Student: The starting design is a nanobody, with this sequence: QVQLAESGGGLVQPGGSLRLSCSASGGISNIAAMGWYRQAPGKQRELVASILLSLTGTTNYADSVKGRFTISRDNVEKRVYLEMNNLKPEDTAVYYCNAFKGNKVYWGQGTQVTVSS
Its target is a RusA family crossover junction endodeoxyribonuclease from Bacteroides sp.: MNEYNFKINPCPAPRMTQSDRWNKRPVVQRYFAFRDELKYLAYLNGCEGIPGTLDAIIFSIPMPKSWSNKKRAEMEGTAHTQTPDLDNLLKAFLDALCPQDSYIHCIGKLKKVWSKEGNIHLKICKNSNVTLH

The predicted pose of the binder on its target:
Amino acid sequence: MNEYNFKINPCPAPRMTQSDRWNKRPVVQRYFAFRDELKYLAYLNGCEGIPGTLDAIIFSIPMPKSWSNKKRAEMEGTAHTQTPDLDNLLKAFLDALCPQDSYIHCIGKLKKVWSKEGNIHLKICKNSNVTLH
Amino acid sequence: QVQLAESGGGLVQPGGSLRLSCSASGGISNIAAMGWYRQAPGKQRELVASILLSLTGTTNYADSVKGRFTISRDNVEKRVYLEMNNLKPEDTAVYYCNAFKGNKVYWGQGTQVTVSS
Repeated sequence: MNEYNFKINPCPAPRMTQSDRWNKRPVVQRYFAFRDELKYLAYLNGCEGIPGTLDAIIFSIPMPKSWSNKKRAEMEGTAHTQTPDLDNLLKAFLDALCPQDSYIHCIGKLKKVWSKEGNIHLKICKNSNVTLH
Repeated sequence: QVQLAESGGGLVQPGGSLRLSCSASGGISNIAAMGWYRQAPGKQRELVASILLSLTGTTNYADSVKGRFTISRDNVEKRVYLEMNNLKPEDTAVYYCNAFKGNKVYWGQGTQVTVSS
């Protein structure tokens, strides 16, 4: 069974505008930087692709620096119920690793949680041998 | 498609310094990352350092070189540099530049670095 932990701050996919083709807004620049970084982390970790069935995708969102150490300890691993939206996080993840993602039909667990540091956890079946694009 | 050219290798005494350079040419648009690997005789090729060519410029280093080696980039020219300081005999190897584009890895021909008294 293949499990990956990409040490990266999760990034939501933005709503793209026509003007972004000429003068990309900072949110769009961060999104493309995220995609490049995630592709490279996948390469470094031997993640060769995303199969049509995924066991888990868990987004770990860095806690605000303004929180006390006591609050940070209490909130670690708990549900993240604020923006960015989970669907936008998933879209950015799939945009990076699955340019043609119509074959994906099942994600067993999809969560976002508070964490000390940013991470994306991916769990796939090791023996699937699904050709991934 | 992507062609890589390394330079800057050579012979140096322990404690010395070298600067490696790698230039990418050919189909260089959308190169996501570049880096340096090394291979000593009888050993497997190992990552030394890598750098994203994105806005973040995130770097990654092998533990054995942290604090001694620094990777940097020139995104306009699609070049990367490896500043190697406080060189040790165990750093002796052929150093290879690589580039990551389109989920493929491209390799240079390598440059020899020899650290010997």
Numbering each chain sequentially, how does the binder sit?

Tutor: Mainly along a target helix. In CDR1, binder A32 meets target D36, and binder A33 meets target Y40. In CDR2, S50 hydrogen-bonds to Y40, while L52, S54 and L55 cover the target from Y40 back to Q29. In CDR3, F100 and V105 both reach target Y43. All structures and binding changes here are computed predictions, unconfirmed by measurement.

Student: Binder F100 rests against target K39, Y40 and Y43. Is binding lower or higher after F100W?

Tutor: Neither; it is predicted to be essentially the same. Tryptophan keeps those neighbours and adds hydrogen bonds to target D36. The pose shifts, though, and CDR2 trades contacts with target Q29 and A33 for others, so gains and losses may cancel. The starting design remains our template, the best so far.

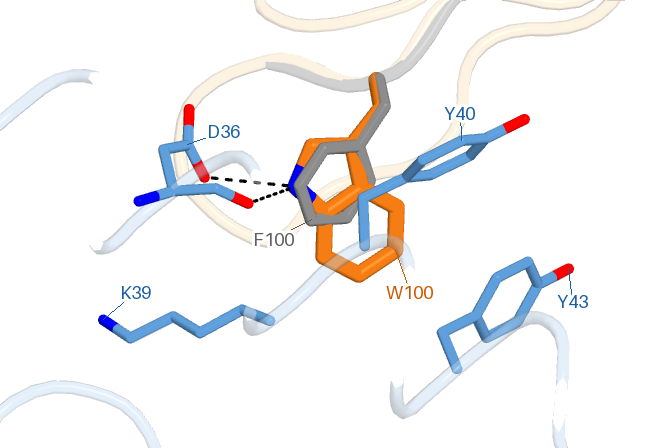
F100W near target D36, K39, Y40 and Y43, with the old binder laid onto the new pose, the old side chain gray, the new one orange and target residues blue. Only one of the repeated predictions is pictured each time, with dashes for its possible hydrogen bonds; a bond that most other predictions lack is treated as absent in the text.

Student: Binder S54 touches target A33, and L55 touches target Q29. Claim: the S54N, L55A variant and the template bind about equally. True or false?

Tutor: False; the variant is predicted to bind worse. Its placement is uncertain, so no new contacts can be trusted. Asparagine may crowd the helix, or alanine may offer too little surface.

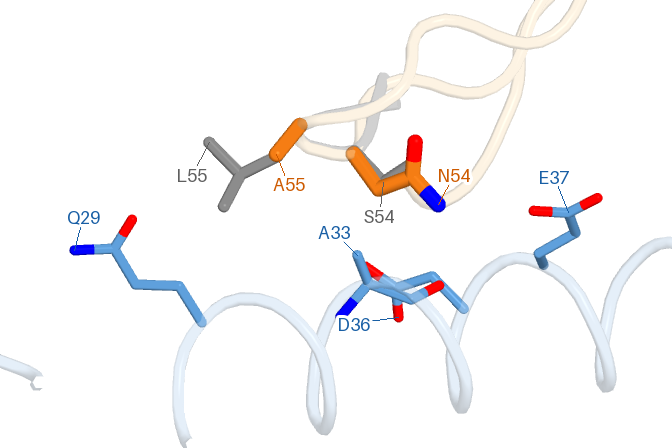
S54N and L55A laid onto the template's pose, near target Q29, A33, D36 and E37.

Student: How does S54D with V105A affect the bound state? The serine meets target A33, and the valine target Y43.

Tutor: It is greatly destabilised in the prediction, with no reliable pose. Aspartate could repel the target's acidic D36 and E37, while alanine would cover less of Y43. Either could be responsible.

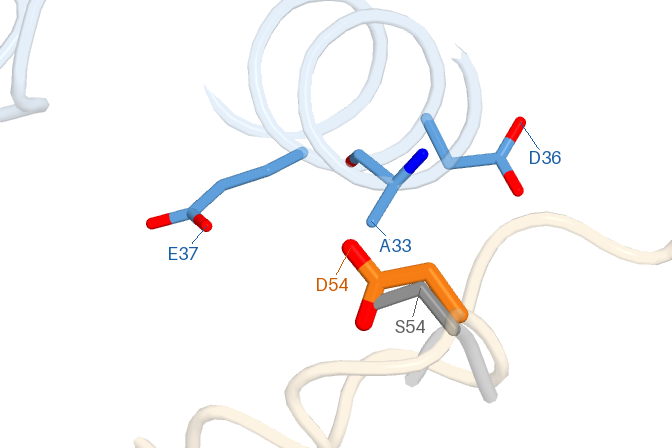
S54D laid onto the template's pose, near target A33, D36 and E37.

Student: Binder F100 and V105 share target Y43. True or false: F100T with V105P changes binding very little.

Tutor: False; predicted binding deteriorates sharply, and the geometry is unresolved. Threonine removes a broad aromatic surface and proline constrains the backbone, so either might disturb CDR3.

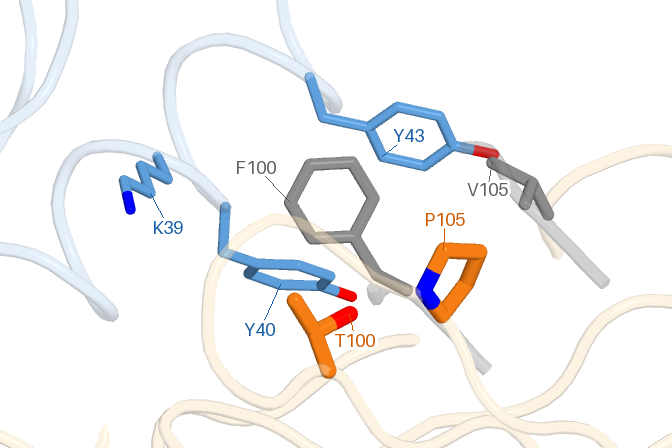
F100T and V105P with target K39, Y40 and Y43.

Student: Binder T56 only grazes target A33 and E37. Is T56S predicted to improve on the template?

Tutor: No, it is roughly equal, so the template stays. Serine still brushes E37. Binder L47 gains contact with target L44, S54 moves from target A33 to E37, and L55 leaves Q29. Threonine's methyl group apparently contributes little here.

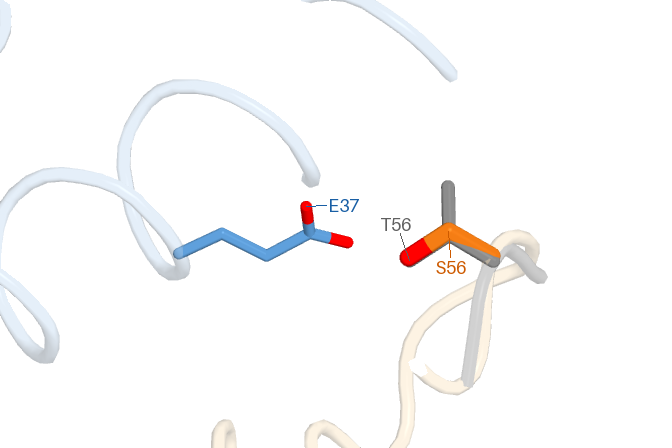
T56S beside target E37, with the old binder laid onto the new pose.

Student: Binder L52 lies against target E37 and Y40. Does L52G undermine what the template does well?

Tutor: Yes, predicted binding weakens, and no dependable pose emerges. Leucine probably supplies a nonpolar surface for the tyrosine ring and the glutamate's carbon chain, where glycine would leave a gap.

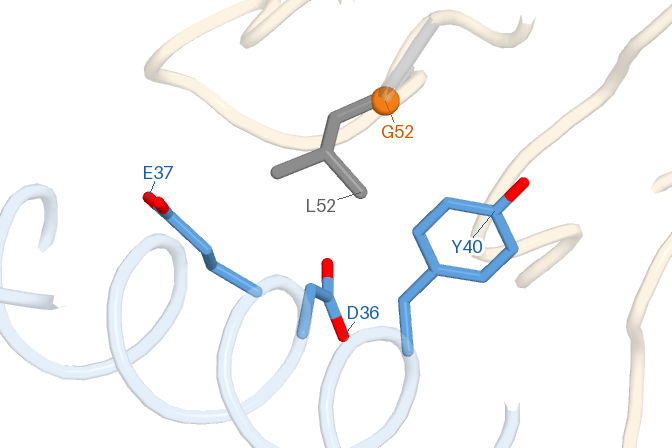
L52G laid onto the template's pose, near target D36, E37 and Y40.

Student: The binder's own A33 touches target Y40. Is binding lower or higher after A33R?

Tutor: Much lower, as predicted, with no trustworthy placement. Arginine might seem a natural partner for target E37, but there is probably no room for it beside Y40.

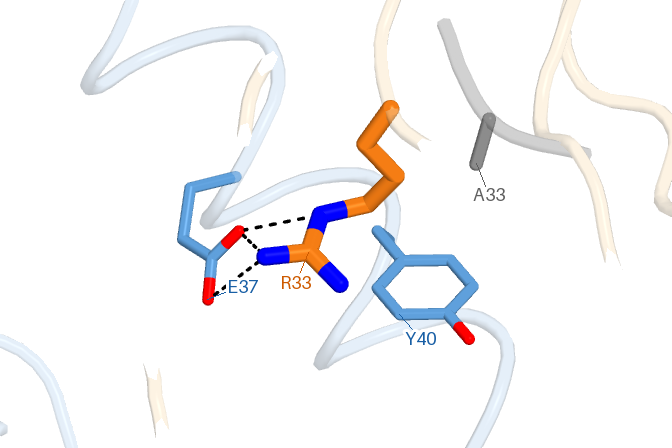
Binder A33R with target E37 and Y40.

Student: Take L52Q with V105D, replacing the leucine on target E37 and Y40 and the valine on target Y43. Claim: variant and template bind about equally.

Tutor: False; the variant is expected to bind far worse, and its pose is uncertain. Both changes put polar groups against tyrosine rings, where shedding water could be costly. Their effects cannot be separated.

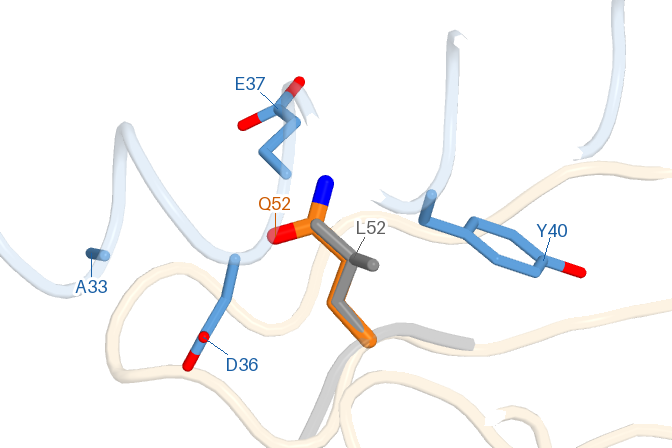
L52Q laid onto the template's pose, near target A33, D36, E37 and Y40.

Student: Binder A32 meets target D36, and F100 spans target K39, Y40 and Y43. What does A32D with F100I do to the bound state?

Tutor: It is strongly destabilised in the prediction, with no clear arrangement. Aspartate would face a like charge, and branched isoleucine may fit poorly where a flat ring sat. Both explanations are plausible.

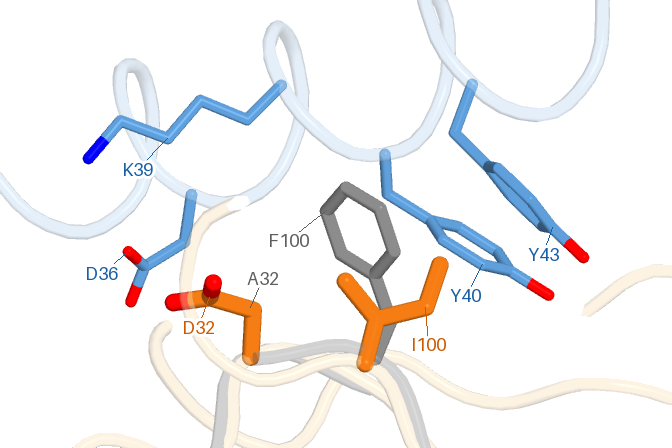
A32D and F100I laid onto the template's pose, near target D36, K39, Y40 and Y43.

Student: Back to the leucine on target E37 and Y40. True or false: L52H changes binding very little.

Tutor: False; computed binding deteriorates greatly, without a reliable pose. Histidine has bulk but is flat and more polar. Taken with glycine, this suggests the site needs leucine's shape and greasiness.

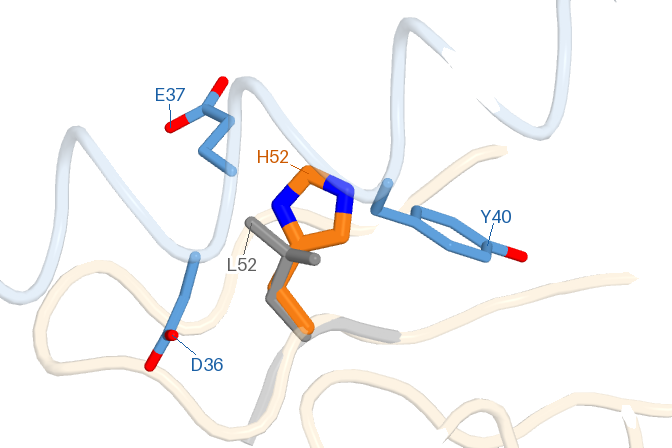
L52H laid onto the template's pose, near target D36, E37 and Y40.

Student: Binder A33 rests on target Y40. Is A33G predicted to be an improvement?

Tutor: Yes, and it becomes the template. Glycine hardly touches Y40, but the pose shifts and the backbone of binder M34 hydrogen-bonds to that tyrosine. Binder L47 reaches target L44 and S54 hydrogen-bonds to target E37, while L55 leaves Q29. Removing the methyl probably lets Y40 approach the backbone, which also fits the arginine result.

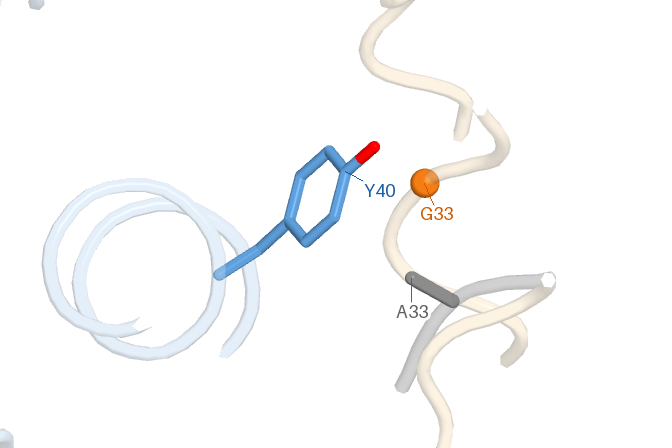
Binder A33G beside target Y40.

Student: Binder S54 now bonds to target E37, and F100 still meets target K39, Y40 and Y43. Does S54N with F100I undermine this template?

Tutor: Yes, severely by prediction, and the placement becomes uncertain. Asparagine might disrupt the bond to E37, and isoleucine lacks the ring. Each appeared in an earlier weakened pair, but neither appears alone.

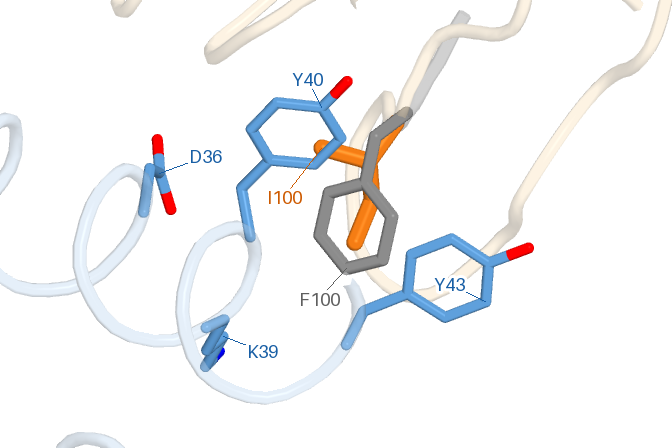
F100I with target D36, K39, Y40 and Y43.

Student: Binder M34 bonds to target Y40 through its backbone, and L55 just skims target E37. Is binding lower or higher after M34V with L55Y?

Tutor: Much higher in the prediction, and both changes enter the template. Y55 nestles among target loop residues I8, N9 and C11 and helix residues R30, A33, F34 and E37. It hydrogen-bonds to N9's backbone and, through its own backbone, to E37. V34 has little contact with Y40, whose backbone partner is now binder G35. Binder T56 reaches N9, S54 swaps a bond to E37 for one to target A33's backbone, and F100 leaves Y43.

A large ring with a polar tip plausibly suits this groove between loop and helix, although valine may contribute too.

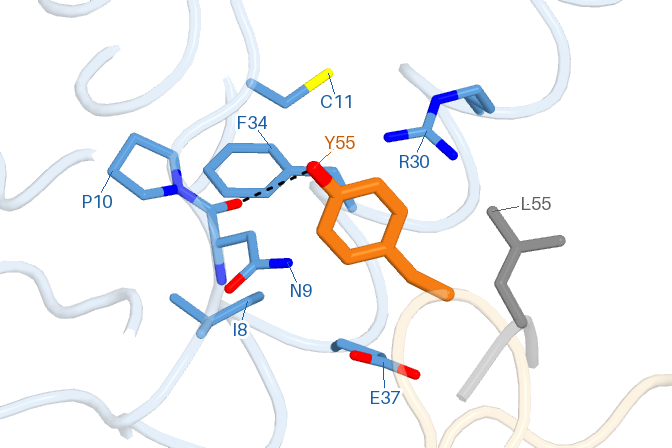
L55Y with target I8, N9, P10, C11, R30, F34 and E37.

Student: Binder F100 now touches target K39 and Y40. Claim: F100W and this template bind about equally.

Tutor: True, according to the prediction, so the template stays. The larger ring recovers target Y43, and binder S54 regains a bond to target E37. The contacts do not explain why this brings no benefit.

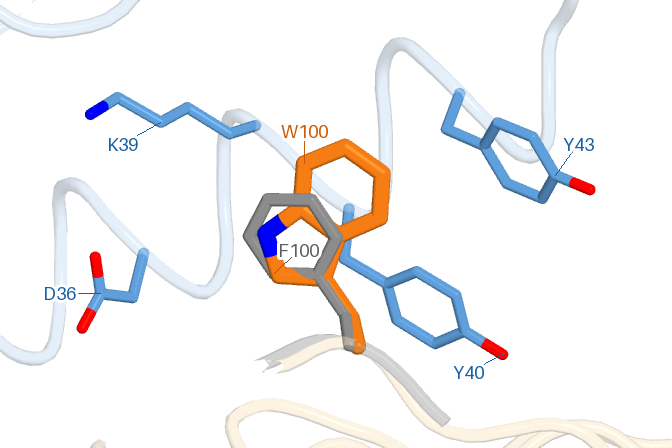
F100W with target D36, K39, Y40 and Y43.

Student: And how does F100Y, at that same contact with target K39 and Y40, affect the bound state?

Tutor: It is predicted to be essentially unaltered, and phenylalanine stays. Tyrosine keeps the same neighbours, suggesting that the ring does the work and the hydroxyl adds little.

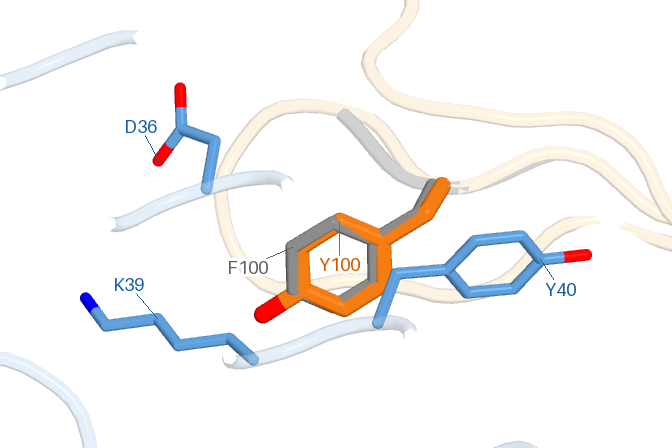
F100Y with target D36, K39 and Y40.

Student: Which design is best overall?

Tutor: The one carrying A33G, M34V and L55Y, predicted to bind far better than the start, with a confidently modelled interface: QVQLAESGGGLVQPGGSLRLSCSASGGISNIAGVGWYRQAPGKQRELVASILLSYTGTTNYADSVKGRFTISRDNVEKRVYLEMNNLKPEDTAVYYCNAFKGNKVYWGQGTQVTVSS

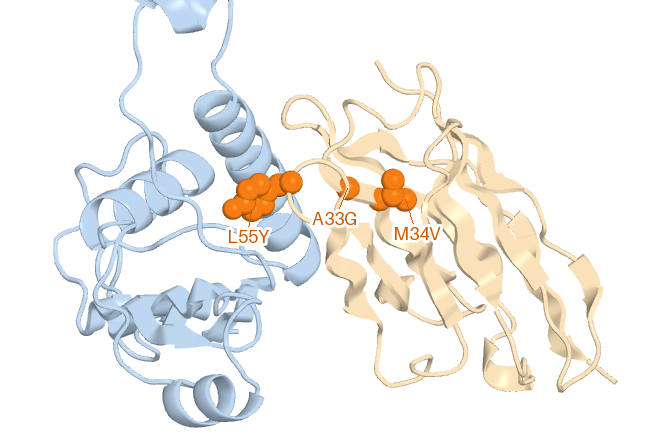
The whole final complex, with the target pale blue, the binder pale orange and side chains that differ from the start as orange spheres.

Student: So what does this target want from a binder?

Tutor: The predictions favor close packing around target E37 and Y40. That means glycine at binder 33, leucine at 52, and hydrogen bonds from CDR2 to E37 and from binder G35 and N98 to Y40. They favor tyrosine at 55, filling the groove beside target N9 and F34, though it is seen only with V34. Binder 100 accepts phenylalanine, tyrosine or tryptophan against target K39 and Y40, while V105 covers target Y43.

They disfavor arginine at binder 33 and glycine or histidine at 52. More tentatively, since these changes come only in pairs, avoid acidic side chains at 32 and 54, asparagine at 54, losing the ring at 100, and alanine, proline or aspartate at 105.